Mutating a helical minibinder against a bacterial rhodanese domain

The starting design was an 87-residue minibinder that rested its third and fourth helices against a bacterial rhodanese domain-containing protein. All structures and outcomes here were computed, and binding was predicted rather than measured.

Target sequence: MITETLQKLSPRSAYSYFDQRLKYEIGPMELKQRMDGKQSDFQLIDVRSRDSYKEGHIPGAKSVPYEEFNTLTWEFSEERENIVYCYSLTCQLAISAAKWLAERGYPVKMLVGGYDEWKKCGNPVDK

Starting design: SRAAEEEEYRAFAARRGVEVSRENARLLFDLHREFFGDDDDLSREERREASKRAYDAFMAQGGTPEEFPLFGRFMKRLRERRARERQ

Folding the sequences together gives this model.
């Protein structure tokens, strides 16, 4: 058992895990580059509370709190990538939101680090 | 027709693995008309409130949470189709 447990972290399993992360996660620098290029193939979904959105958010983001996902489906795009973000790196709501969208066939990525990391990188914010 | 749109919605949901009864489809369309009205001139905030009211009413009358987001998605597609047909 212990020998098999020590071997369960195979290179193939690690490759698959990190490959998927590269496909479905986007960092603040890459997002900023897409925004500067005025790309129209994505939209930003702020899944934090509406009050947090009002205090500050990523420019152009839509306020769609995760607890309201069942009632606000018109906010999501079936054609454009829905990039979801939460408060911080440790906020699990973004993972839950990305899963909810993926389960229903929406194109989706998650912004790594949330609003906090976006700000720490010196990127612009709106109110 | 209203009846044809109800069946179109049921087929839409079925293709996505959600079986919606004729009664629940009818209820969703009734609630949408009640809270959203006939025209799409609601502000974003008014639409948010209308949807919350419709959702709460649907759940209170025996609906399930899986049915409602699919209905919202269907209605968006239907509205967009109607807009294209007027051009």

From helix 3, the binder's R44 and R48 formed salt bridges with the target's E75 and E68, R47 lay against the target's W74, and S51 and Y55 met its T71. From helix 4, the binder's F68 and P69 covered the target's N70, T71 and W100, while K76 reached the target's W74, and R73 and R77 paired with its E78. Each candidate carried one new binder mutation and was compared with the reference, the best design up to that point.

F68N, in helix 4, was far inferior by the score. The phenylalanine had rested on the target's T71, and with asparagine the binder could not be placed reliably. A small polar amide probably could not replace the ring's broad nonpolar surface.

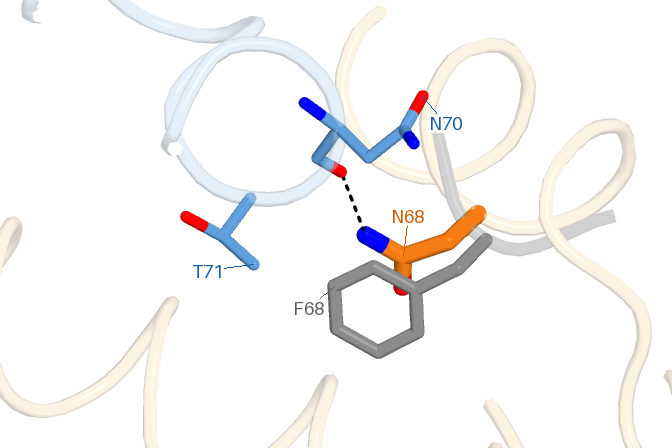
F68N near the target's N70 and T71, with the old side chain in gray, the new one in orange and target residues in blue. The close-ups each come from a single predicted structure, whose polar contacts are dashed; only those that persist from model to model count as bonds in the text.

R48E, in helix 3, was inferior by the score. The arginine had paired with the target's E68 and lain against its L72 and R50, despite sharing the latter's charge. Glutamate kept the L72 contact and made a salt bridge with R50, but lost E68. Matching the charge of R50 apparently did not repay what the arginine had provided.

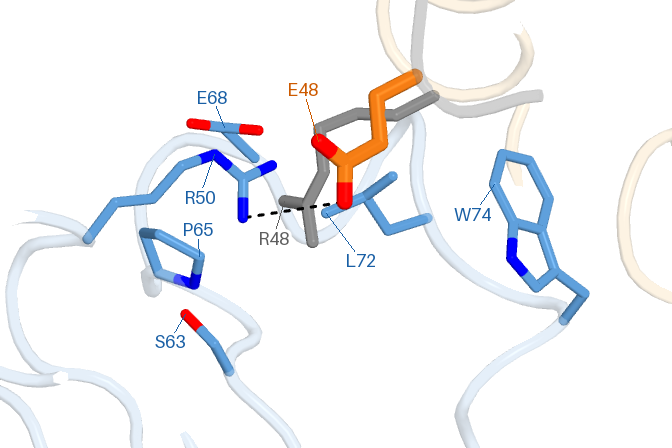
R48E with the target's R50, E68 and L72.

F68K scored far below the reference. As with asparagine, no dependable binding arrangement emerged. Lysine has a nonpolar stem, but it is flexible and ends in a charge, which likely made it a poor cover for the target's T71.

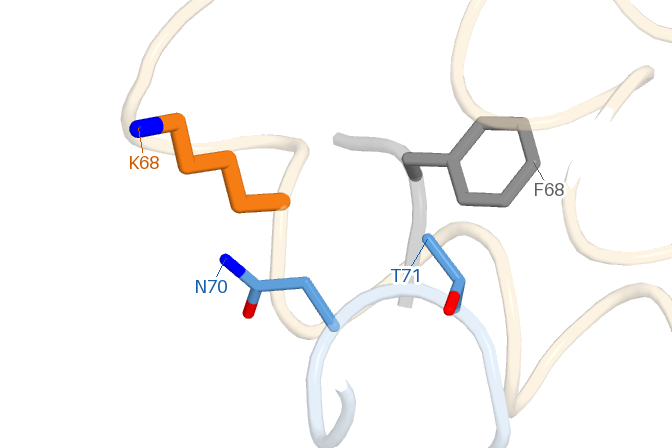
F68K, laid onto the earlier design's pose, beside the target's N70 and T71.

D41E, in a binder loop, left the score about level. Neither acid made a lasting contact with the target. A salt bridge appeared elsewhere, between the binder's E66 and the target's R104, without evident benefit, and the starting design remained the reference.

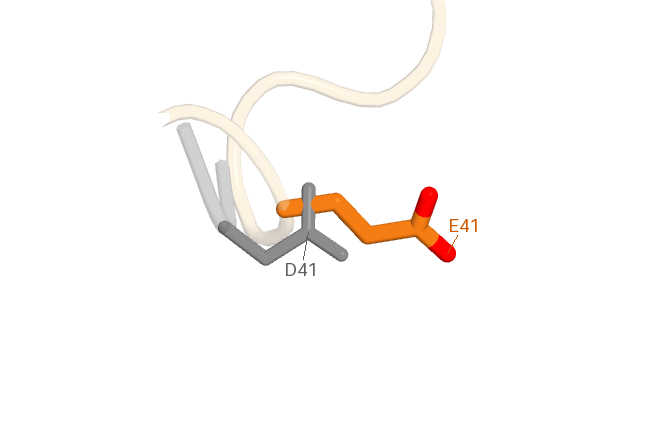
D41E, with no target residue close enough to be drawn.

By the score, R73L in helix 4 was inferior. The arginine had lain against the target's E78 and Y106, formed a salt bridge with E78 and hydrogen-bonded to the backbone of R104. Leucine merely leaned on E78, and the binder's K76 also lost its hydrogen bond to the backbone of the target's W74. The site seemed to need a polar tip, which leucine lacks.

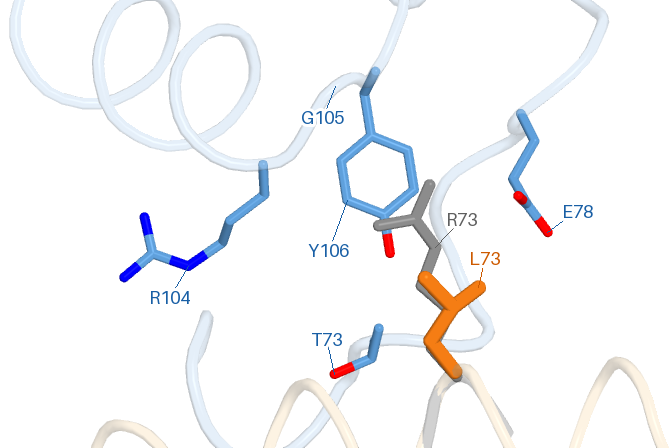
R73L among the target's E78, R104 and Y106.

G72A, also in helix 4, made little difference to the score. Glycine and alanine both only grazed the target's T73. The binder's P69 gained contact with that threonine, while S51 and F68 no longer sat snugly on the target's T71. Alanine generally suits a helix better than glycine, but it brought no net gain and was not kept.

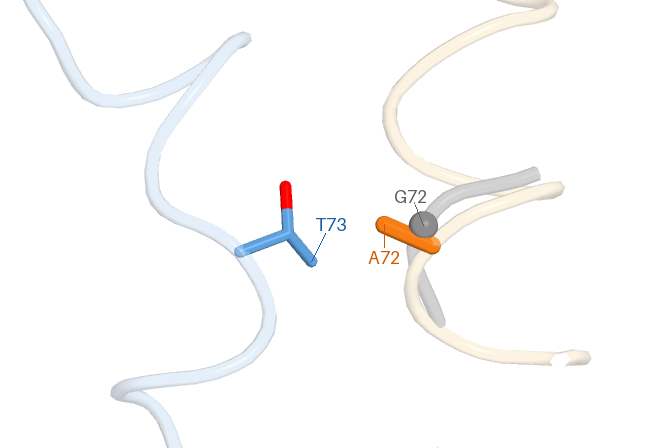
G72A next to the target's T73.

The R73W candidate was inferior by a wide margin, and its position on the target became uncertain. A rigid, bulky indole may have been unable to fit where the flexible arginine had reached between the target's E78, Y106 and R104.

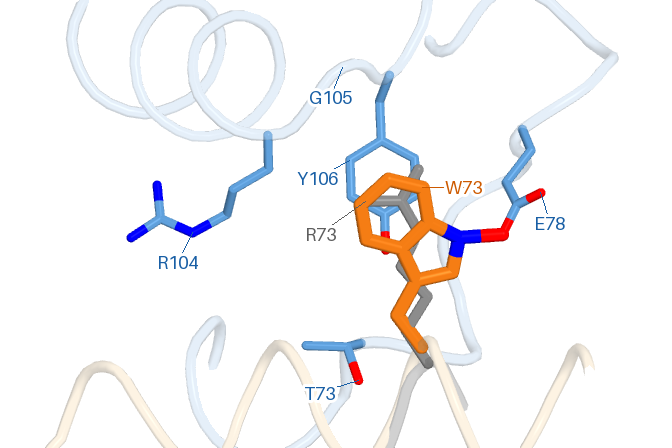
R73W with the target's E78, R104 and Y106.

F68V, too, was far inferior by the score. Valine lost the target's T71 and only brushed N70, although the binder's P69 picked up the target's T73. Since valine is nonpolar, hydrophobicity alone seemed insufficient. All three replacements pointed to a need for phenylalanine's size and flat shape.

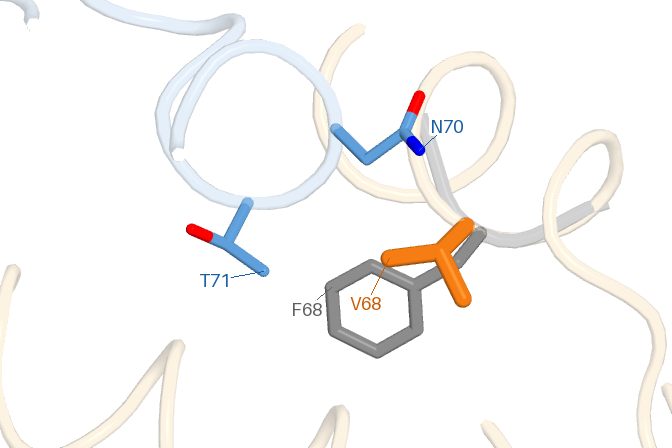
F68V beside the target's N70 and T71.

With R73T, the score was inferior to that of the reference. Threonine touched the target's E78 and hydrogen-bonded to Y106, but lost the salt bridge and the bond to the R104 backbone. New contacts from the binder's R16 to the target's E78, and from P69 to the target's T73, did not make up the difference. Threonine was polar but probably too short.

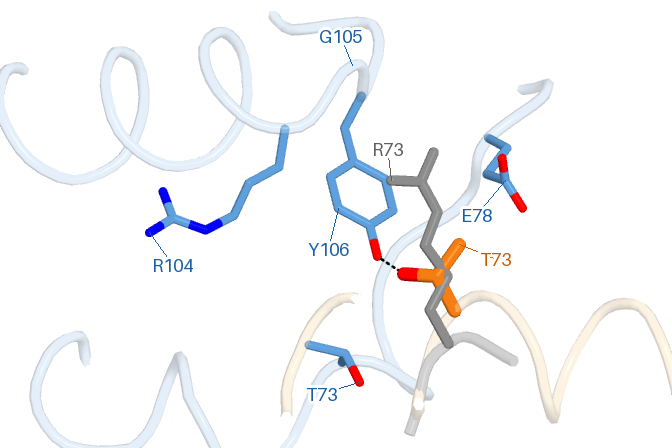
R73T among the target's E78, R104 and Y106.

R47K, in helix 3, scored about the same as the reference and was not adopted. Arginine had lain against the target's W74, whereas lysine scarcely reached it. Close contact with that ring was apparently dispensable when the side chain stayed long and positively charged.

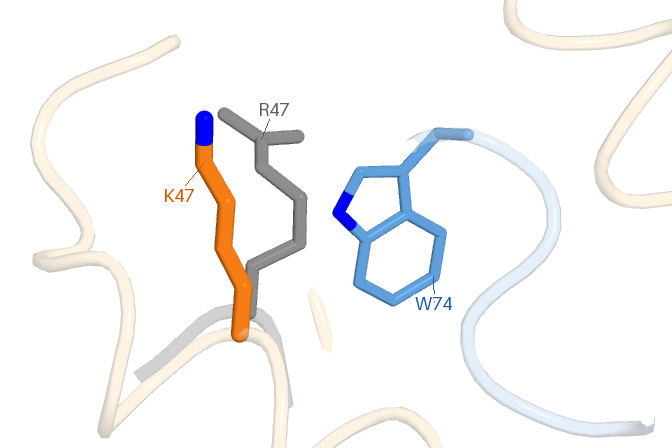
R47K next to the target's W74.

R47V proved inferior by the score. Valine kept contact with the target's W74, the binder's F36 joined it there, and P69 gained the target's T73, so the contacts did not explain the drop. Given the lysine result, length or charge may have mattered, or the β-branched valine may have suited the helix poorly.

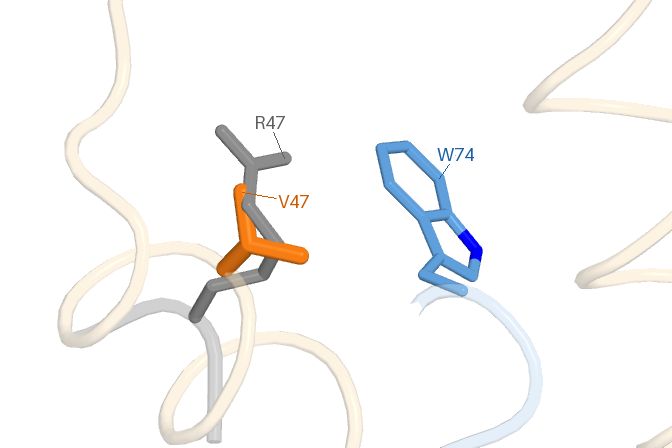
R47V next to the target's W74.

For R48K, the score was far inferior. Lysine still touched the target's L72 and kept a positive charge near R50, but no longer lay against R50 or paired with E68. Glutamate had lost those same two interactions, which suggested that arginine's reach and flat guanidinium group mattered. Lysine may have fared worse because it also retained the repulsion.

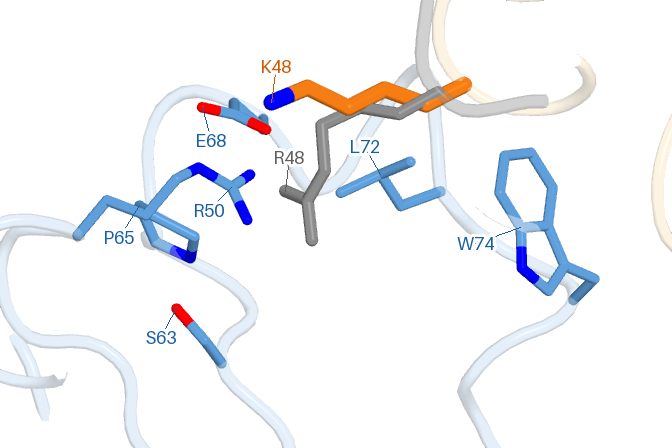
R48K with the target's R50, E68 and L72.

M59L, in helix 3, was superior by the score and became the reference. Neither methionine nor leucine held a contact with the target, but the binder's Y55, one turn away, gained a hydrogen bond to the target's N70. The effect was presumably indirect, with leucine perhaps settling the helix so that the tyrosine was better placed.

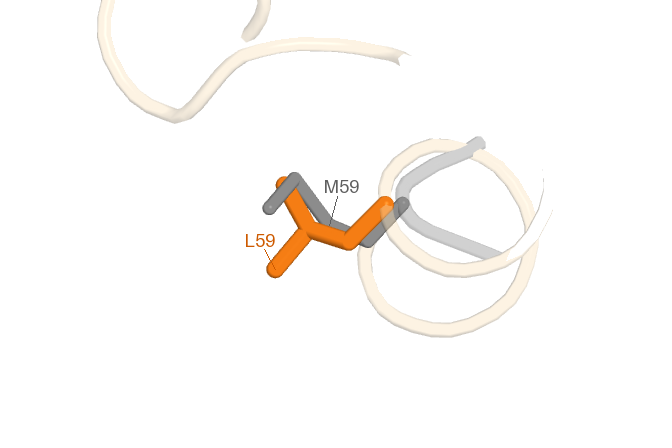
M59L, with no target residue near enough to be drawn.

R73Q, added to the M59L design, gave a superior score and was carried forward. Glutamine traded the salt bridge with the target's E78 for a hydrogen bond, and a bond to the backbone of the target's T73 disappeared. It still lay against E78 and Y106 and still bonded to the R104 backbone. The gain came even though the binder's E80 now sat near the like-charged E79 of the target. Leucine and threonine had both lost the R104 bond and the close fit against Y106, and tryptophan was probably too bulky. A slender side chain with a far-reaching hydrogen-bond donor therefore seemed to count for more than positive charge.

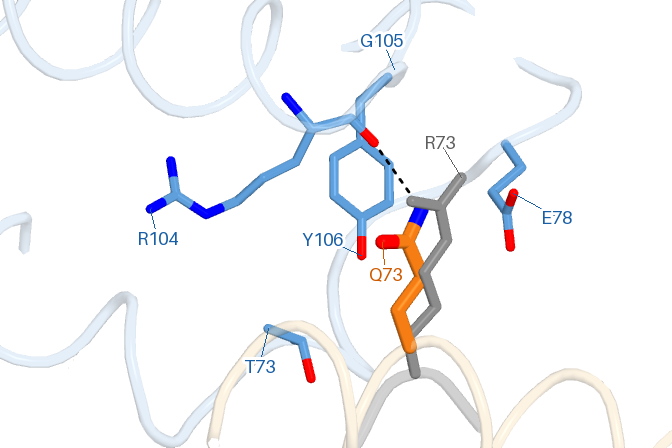
R73Q among the target's E78, R104 and Y106.

P69I, in helix 4, was superior by the score to that double mutant and joined the reference. Proline had touched the target's N70 and W100, and isoleucine kept both while adding the target's T73. The binder's E66 formed a salt bridge with the target's R104, and Q73 left the target's E78 to hydrogen-bond with Y106. The larger nonpolar side chain probably filled this patch better, although replacing proline may also have relaxed the helix.

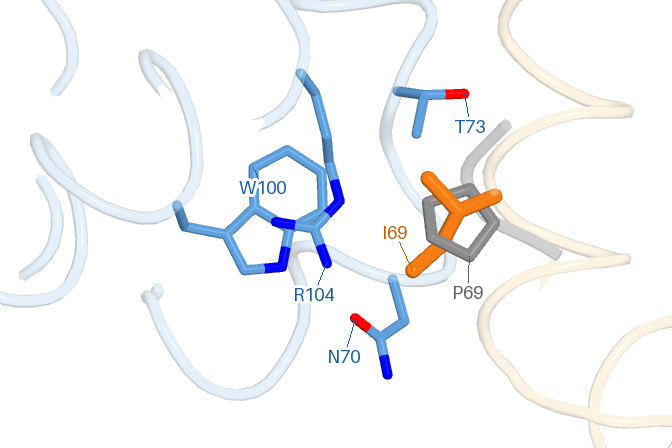
P69I with the target's N70, T73, W100 and R104.

R44F, in helix 3, was about even with the reference by the score and was not kept. Arginine had paired with the target's E75 and hydrogen-bonded to the backbone of S63, while sitting near the positive R50. Phenylalanine simply rested against E75. Relief of that repulsion, together with the ring's contact, may have offset the lost polar bonds.

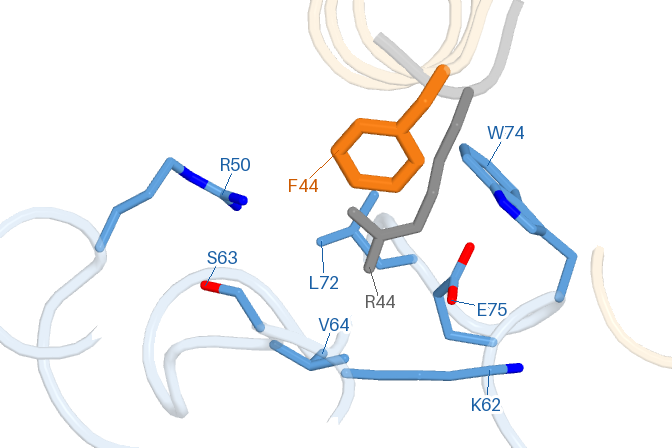
R44F near the target's R50, S63 and E75.

The best design overall combined M59L, R73Q and P69I. It was far superior to the start by the score, and its interface was predicted with confidence.

Final design: SRAAEEEEYRAFAARRGVEVSRENARLLFDLHREFFGDDDDLSREERREASKRAYDAFLAQGGTPEEFILFGQFMKRLRERRARERQ

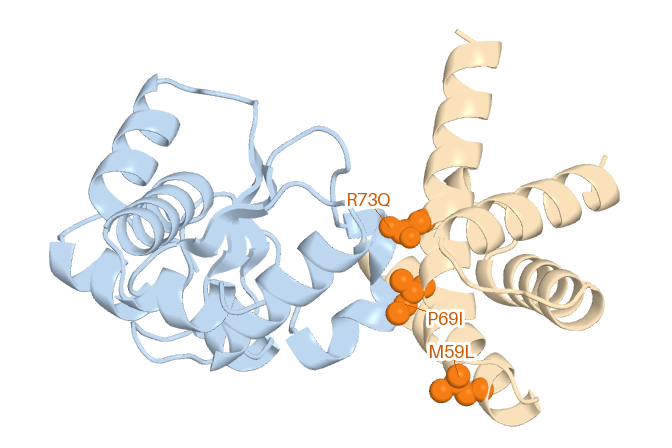
The whole final complex, with the target in pale blue, the binder in pale orange and the side chains that differ from the start as orange spheres.

The predictions favored a binder that covered the target's helical stretch from N70 to W74, along with W100. That meant the aromatic ring of binder F68 against T71, a sizeable nonpolar residue such as isoleucine at binder 69, and binder Y55 bonded to N70, apparently helped by leucine at 59. The binder's S51 held the backbone of T71, and with F36, R47 and K76 it surrounded the target's W74.

Around that center, the predictions favored glutamine at binder 73 to reach the target's R104 backbone and Y106, and arginine or lysine at 47. Arginine was preferred at 48, though its salt bridge with the target's E68 was absent from the final model. The binder's E66 and R77 paired with the target's R104 and E78, while binder positions 41, 44 and 72 tolerated the changes tried. The computed results argued against small or charged replacements at binder 68, short, nonpolar or bulky residues at 73, valine at 47, and either glutamate or lysine at 48.